Q: Which surface of the target does this nanobody cover?

A: The target is the quinol monooxygenase YgiN from Actinomycetes. The nanobody covers a helical stretch near its C-terminus, the strand that follows, and a nearby loop, a surface mixing nonpolar and charged side chains. All structures and binding effects here are predictions from computer models, not measurements.

Q: The target sequence is: MNDTSGRHYLVLAEYLPEEGRTAEVLALLGELAEASRAEPGNLGYRFHRDAERPDRILIVEHYTDAAAFQAHRDSEHFRRIGAGRILPLLAERTVTAYEGPV

The starting nanobody is: QVQLQESGGGLVQAGGSLRLSCAASGSKFSIIVMGWYRQAPGKEREFVAGIIDDGFTNYADSVKGRFTISRDNDTVYLQMNSLKPEDTAVYYCAAVFDLSGGPDKIRKYWGQGTQVTVSS

The predicted pose of the binder on its target:
Amino acid sequence: MNDTSGRHYLVLAEYLPEEGRTAEVLALLGELAEASRAEPGNLGYRFHRDAERPDRILIVEHYTDAAAFQAHRDSEHFRRIGAGRILPLLAERTVTAYEGPV
Amino acid sequence: QVQLQESGGGLVQAGGSLRLSCAASGSKFSIIVMGWYRQAPGKEREFVAGIIDDGFTNYADSVKGRFTISRDNDTVYLQMNSLKPEDTAVYYCAAVFDLSGGPDKIRKYWGQGTQVTVSS
Repeated sequence: MNDTSGRHYLVLAEYLPEEGRTAEVLALLGELAEASRAEPGNLGYRFHRDAERPDRILIVEHYTDAAAFQAHRDSEHFRRIGAGRILPLLAERTVTAYEGPV
Repeated sequence: QVQLQESGGGLVQAGGSLRLSCAASGSKFSIIVMGWYRQAPGKEREFVAGIIDDGFTNYADSVKGRFTISRDNDTVYLQMNSLKPEDTAVYYCAAVFDLSGGPDKIRKYWGQGTQVTVSS
């Protein structure tokens, strides 16, 4: 099945929690994912542990466009959970956004 | 060279109050979140309270209703009321900086800690 239609904005976020904090970050990501999937412009939100580096987490997010991703960043749930609780538990964080496919 | 300087710790009887402060200096970058953690002897450092750059606050369940976090520019405060002996710990300030001009690269810094001792 081809599921590329309607996907216009892909976000990849890689988190490295502080030592011993991975379970707490995963629990908070569960809460954030549920709230994020309810956003009008969110098309998907999944998070995954790296099989070879199990304290690394990859978050795969799909949005209708860049404005929908900005609305996610500005949301109450992102500010409360993402910025307020998750970021202080991370040793490293990277976020990359891609437009496509068209 | 970022520096975080805590102050306001001390000895207090149970039921008393203390106010901690932490000033961040030495960086041109924005602070996304500031917070307080604590570490009792023989225990792991645990989250106490945090405040993000738009004013949202979070608290550990063990301190809700007793502690209040607030922030003025690059200084964070922790008002601690109704203190209990189990609040005895070294309290550490932490700040998460935005290194990229956006939230895609961060760095966290710790203060050196201030002792809070609550006698019964």

With each chain numbered sequentially, not by an antibody scheme, what does the binder replacement I106L do?

A: It is computed to be unfavorable. Ile106, in CDR3, rests against target Arg93, whereas the leucine variant has no reliable pose. Leucine is the same size but branches farther from the backbone, so shape may matter here.

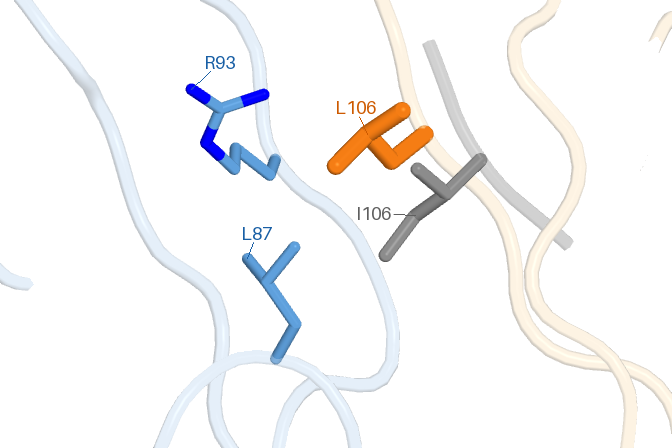
I106L beside target Leu87 and Arg93, with the old side chain gray, the new one orange and target residues blue. Here and below, any dashes link polar atoms that lie close in one sampled model; only those that persist from model to model count as bonds in the text.

Q: What about I106V?

A: This is also expected to reduce affinity. Valine keeps isoleucine's branching but is a carbon shorter, perhaps too short to lie well against target Arg93. The modelled complex is too uncertain to confirm that.

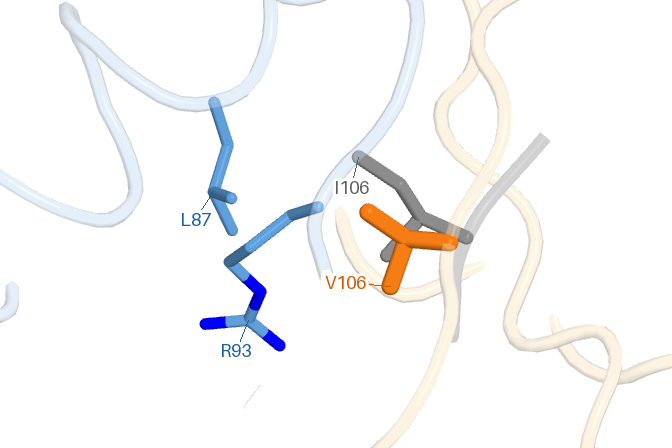
I106V near target Leu87 and Arg93.

Q: How does D54N fare in CDR2?

A: Affinity is expected to fall. Binder Asp54 forms a salt bridge with target Arg79. The asparagine variant cannot be placed with confidence, but since it keeps roughly the same shape, the missing charge is a likely cause.

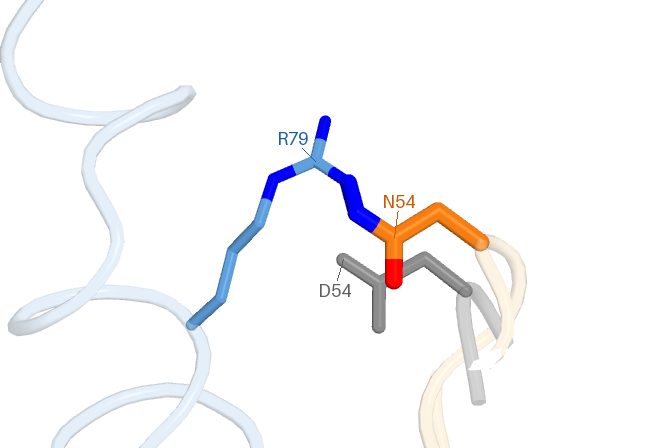
D54N with target Arg79.

Q: And N58F, also in CDR2?

A: That replacement is computed to be unfavorable. Binder Asn58 hydrogen-bonds to the backbone of target Arg80 and touches Arg85. A phenyl ring cannot supply that bond, which may be why no dependable pose emerges.

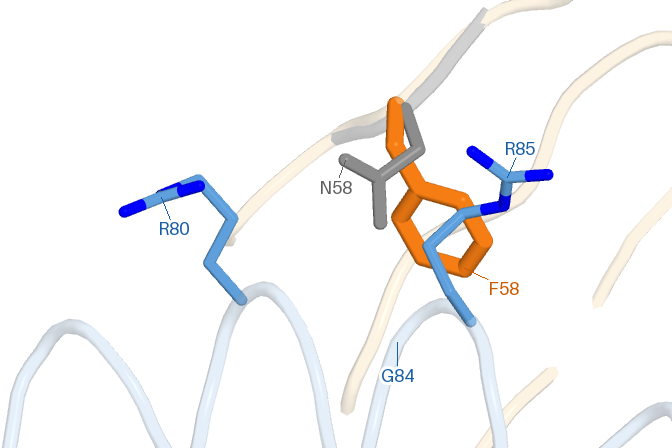
N58F laid onto the earlier design's pose, with target Arg80, Gly84 and Arg85.

Q: What does D104L do in CDR3?

A: It is expected to reduce affinity. Binder Asp104 lies against target Val95, a nonpolar neighbor that might seem to suit leucine. The variant's position is uncertain, however, and the contacts do not explain the result.

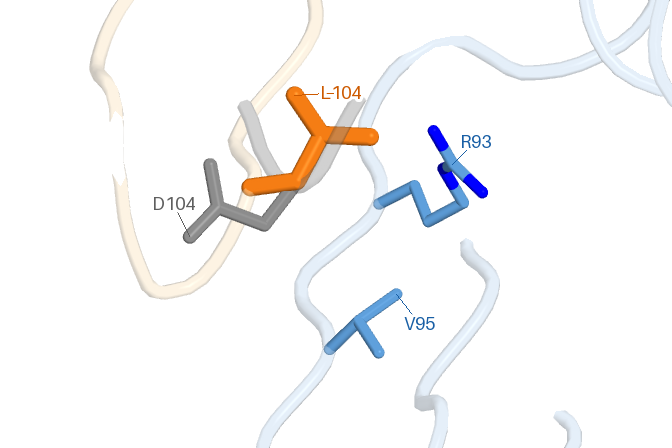
D104L beside target Arg93 and Val95.

Q: Back in CDR2, what about N58P?

A: Proline is computed to be unfavorable, with no trustworthy pose. Like phenylalanine, it lacks the amide that bonds to the backbone of target Arg80, and it may also constrain the binder's own backbone.

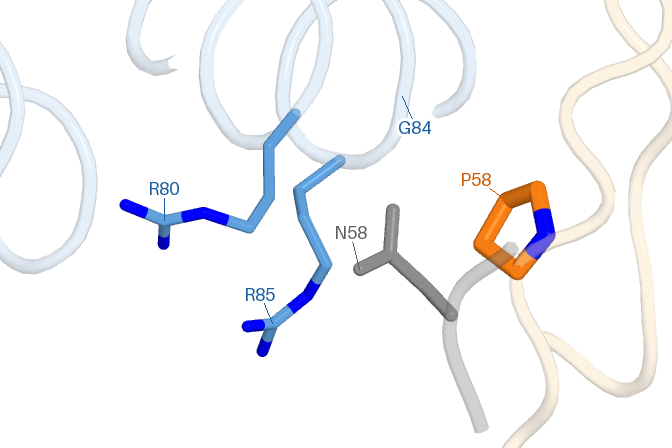
N58P near target Arg80, Gly84 and Arg85.

Q: What happens with V33M in CDR1?

A: It is expected to enhance affinity, and this variant becomes the working design. Val33 touches target Pro88, while methionine reaches both Leu87 and Pro88. Its longer, flexible side chain plausibly covers this nonpolar patch better. Elsewhere, binder Phe47 gains contact with target Pro88, binder Arg107 forms a salt bridge with target Glu92, and binder Lys108 bonds to the backbone of target Leu90. Binder Ile52 loses contact with target Arg79.

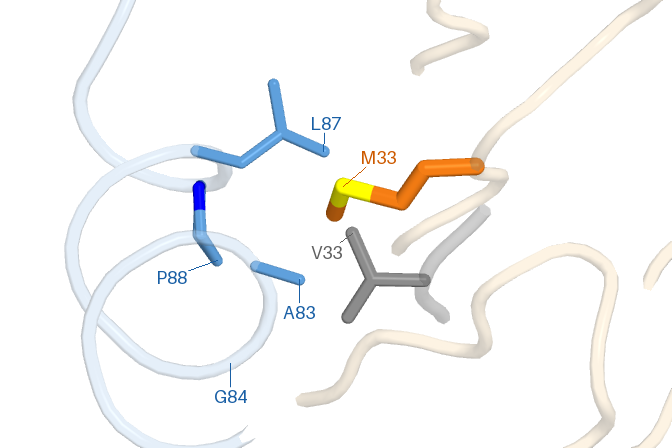
V33M with target Ala83, Gly84, Leu87 and Pro88.

Q: With Met33 in place, what does F56L do?

A: It is computed to be strongly favorable and joins V33M in the working design. In CDR2, Phe56 only grazes target Arg79 and Gly84 at this stage, whereas leucine settles against Arg79. Binder Ile32 also picks up packing against target Leu87, as seen in the starting design. The smaller side chain may fit arginine's hydrocarbon stem better than a rigid ring does.

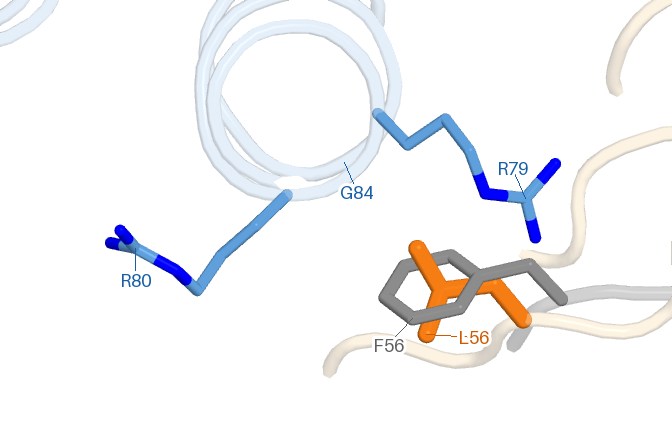
F56L beside target Arg79, Arg80 and Gly84.

Q: How about K108M in CDR3?

A: A large reduction in affinity is expected. Binder Lys108 forms a salt bridge with target Glu18, hydrogen-bonds to the backbones of Pro88 and Leu90, and pairs its own backbone with that of Ala91. The methionine variant has no reliable pose. Its side chain has similar reach but no charged amino group, which probably anchors this region.

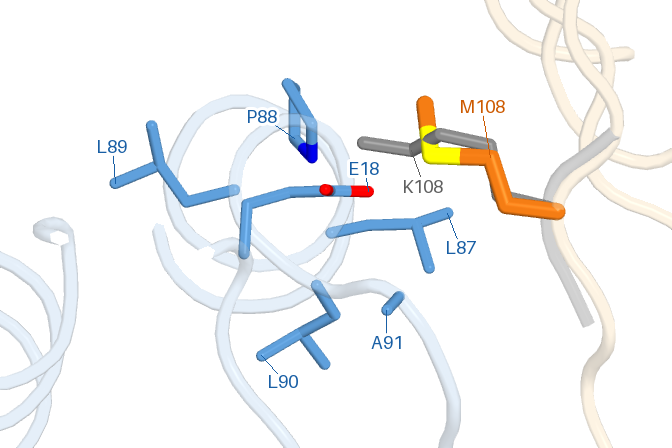
K108M laid onto the earlier design's pose, with target Glu18, Pro88, Leu90 and Ala91.

Q: And D104I?

A: Isoleucine is computed to be very unfavorable. In the working design, Asp104 makes a backbone-to-backbone hydrogen bond with target Val95. Isoleucine could in principle do the same, yet the variant cannot be confidently placed. Aspartate may help through its charge or the loop shape it supports.

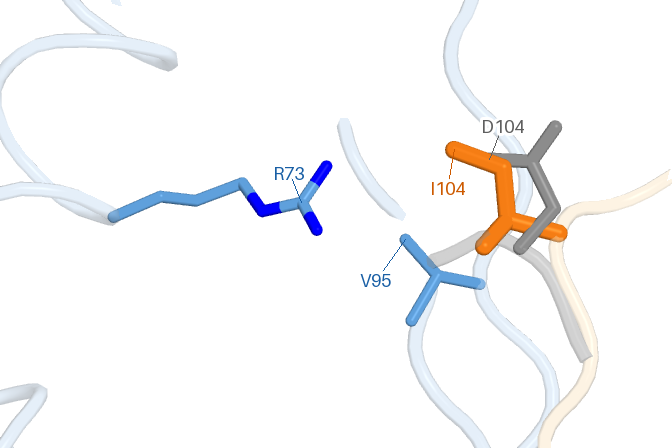
D104I near target Arg73 and Val95.

Q: What does the neighboring replacement K105T do?

A: It is expected to reduce affinity sharply. Both lysine and threonine merely brush target Arg93 and Thr94, but binder Pro103, Ile106 and Lys108 lose their packing against target Arg73, Glu92 and Glu18, respectively. A residue with little direct contact may thus matter by shaping CDR3.

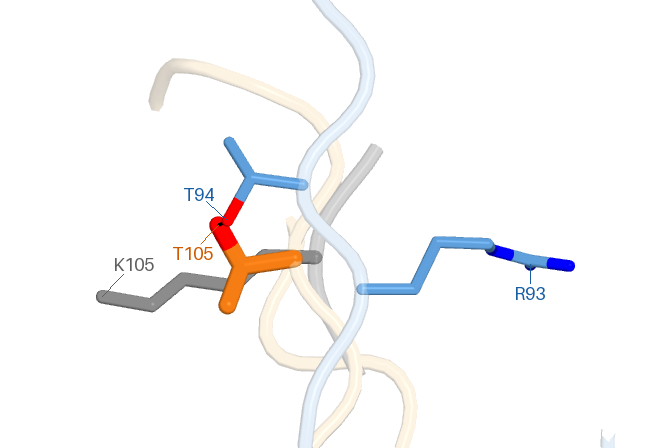
K105T with target Arg93 and Thr94.

Q: Farther along that loop, how does R107N fare?

A: This variant is computed to be strongly unfavorable. Arg107's salt bridge with target Glu92 gives way to asparagine hydrogen bonds with target Arg93 and the backbones of Leu87 and Leu90. The pose shifts, and binder Asp53 gains a salt bridge with target Arg79. However, binder Ile32 and Pro103 lose their packing, and binder Asp104 loses its backbone bond to target Val95. The new contacts apparently do not make up for the old arrangement.

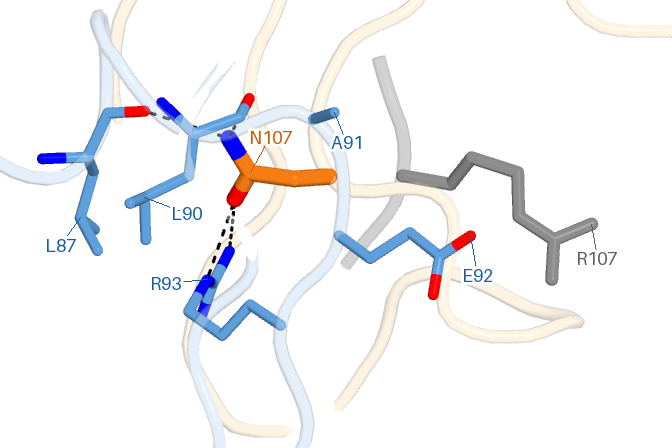
R107N beside target Leu87, Leu90, Glu92 and Arg93.

Q: What about K108L?

A: Affinity is expected to drop steeply, and the pose is unresolved. Like methionine, leucine can neither pair with the charge of target Glu18 nor donate side-chain hydrogen bonds to Pro88 and Leu90, again suggesting that lysine's tip matters.

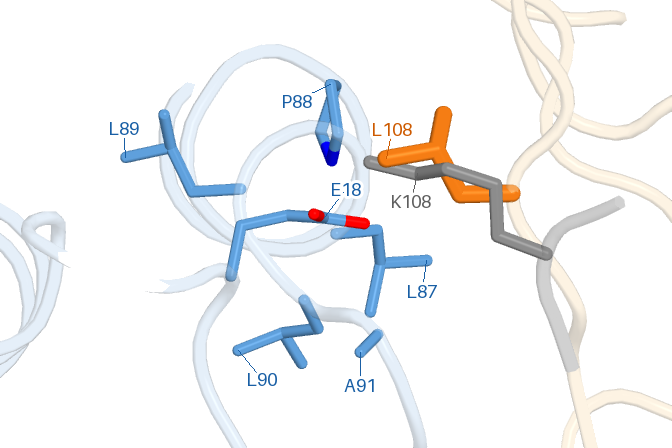
K108L near target Glu18, Pro88, Leu90 and Ala91.

Q: What comes of D54Y?

A: It is computed to be highly unfavorable. Tyrosine still lies against target Arg79, but the salt bridge is gone. Packing is also lost between binder Ile32 and target Leu87, and between binder Lys108 and target Ala91. Together with D54N, this suggests that contact with Arg79 is no substitute for an opposite charge.

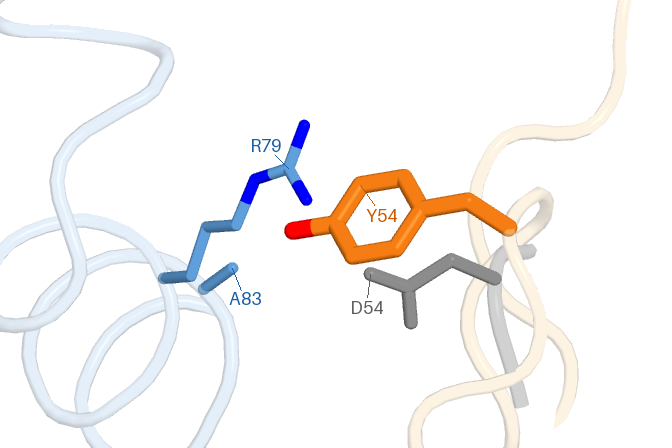
D54Y with target Arg79 and Ala83.

Q: And N58S?

A: Serine is expected to reduce affinity greatly. In the working design, Asn58 now bonds to the backbone of target Gly84. Serine can also donate a hydrogen bond but may be too short to reach, a guess that the uncertain pose leaves open.

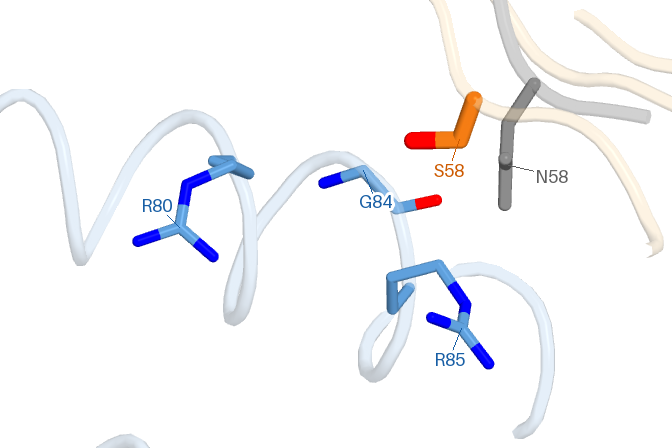
N58S beside target Arg80, Gly84 and Arg85.

Q: How does D104L behave now that Met33 and Leu56 are present?

A: Against this working design, it is computed to be very unfavorable. No dependable pose shows whether the backbone bond to target Val95 survives. With D104I, it suggests that this position is poorly suited to branched nonpolar side chains.

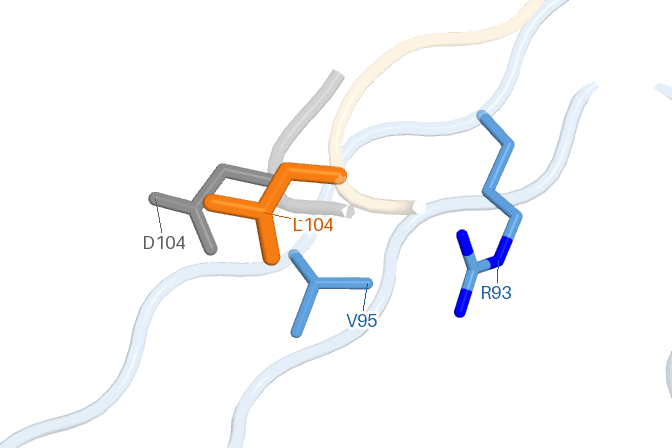
D104L with target Arg93 and Val95.

Q: What does I106Y do?

A: It is expected to reduce affinity. Ile106 now nestles against target Leu87, Glu92 and Arg93, pairing its backbone with that of Arg93. Tyrosine keeps a backbone bond to Arg93, but reaches target Phe78 and Ala83 and hydrogen-bonds to the backbone of Arg73. The binder shifts: its Ile32 and Phe47 lose target Leu87 and Pro88, its Arg45 loses a bond to target Arg21, and its Glu44 approaches the like-charged target Glu19. The ring seems to find room at the expense of the wider fit.

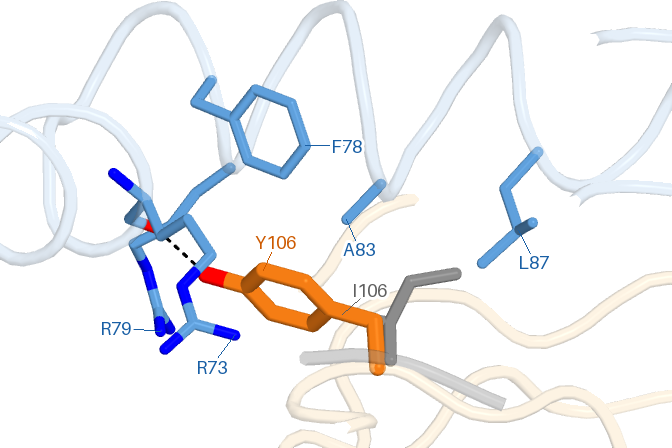
I106Y with the old binder laid onto the new pose, near target Arg73, Phe78, Ala83 and Leu87.

Q: How about K108D?

A: The charge reversal is computed to be strongly unfavorable. The variant has no credible pose, but aspartate would presumably repel target Glu18, and it cannot donate lysine's hydrogen bonds to the target backbone.

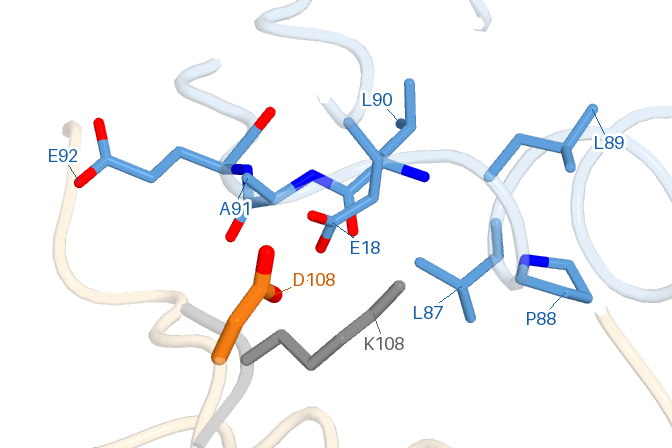
K108D laid onto the earlier design's pose, with target Glu18, Pro88, Leu90 and Glu92.

Q: What happens with P103T in CDR3?

A: It is expected to enhance affinity and is kept in the working design. Proline simply rests against target Arg73, whereas threonine hydrogen-bonds to it and adds a backbone hydrogen bond to target Arg93. Binder Gly102 also gains a backbone bond to Arg73, while binder Lys108 loses packing against target Glu18 but keeps the salt bridge. A hydroxyl group and a freer backbone may let the loop meet these arginines better.

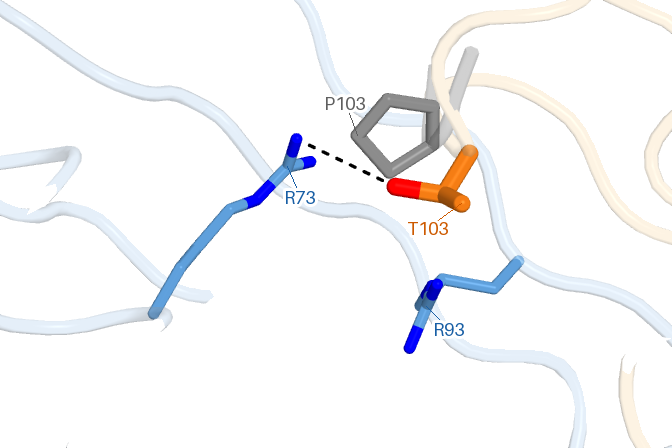
P103T beside target Arg73 and Arg93.

Q: Which design comes out best overall?

A: The one carrying V33M, F56L and P103T. Together they are expected to enhance affinity greatly over the start, and the interface is predicted with confidence.

Its sequence is: QVQLQESGGGLVQAGGSLRLSCAASGSKFSIIMMGWYRQAPGKEREFVAGIIDDGLTNYADSVKGRFTISRDNDTVYLQMNSLKPEDTAVYYCAAVFDLSGGTDKIRKYWGQGTQVTVSS

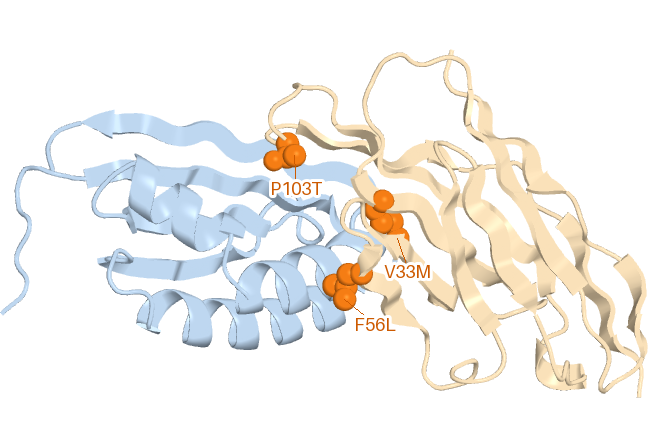
The whole final complex, with the target pale blue, the binder pale orange and the side chains changed by V33M, F56L and P103T as orange spheres.

Q: What does this target want from a binder?

A: The predictions favor nonpolar cover over target Leu87 and Pro88, supplied by binder Ile32, Met33 and Ile106 and the framework residues Tyr37 and Phe47. Fit appears to count for more than bulk: methionine is preferred to valine at binder position 33, leucine to phenylalanine at 56 beside target Arg79, and isoleucine to leucine, valine or tyrosine at 106.

Around that patch, they favor complementary charges, with binder Asp54, Asp104, Arg107 and Lys108 facing target Arg79, Arg73, Glu92 and Glu18, respectively. They also favor hydrogen bonds from binder Asn58 to the target backbone and from binder Thr103 to target Arg73, and a CDR3 whose backbone pairs with the target strand at Ala91, Arg93 and Val95.

They argue against removing those charges, replacing the amide at binder position 58, or treating a lightly contacting residue such as binder Lys105 as free to change. New contacts that come with a shift of the whole binder are also disfavored here.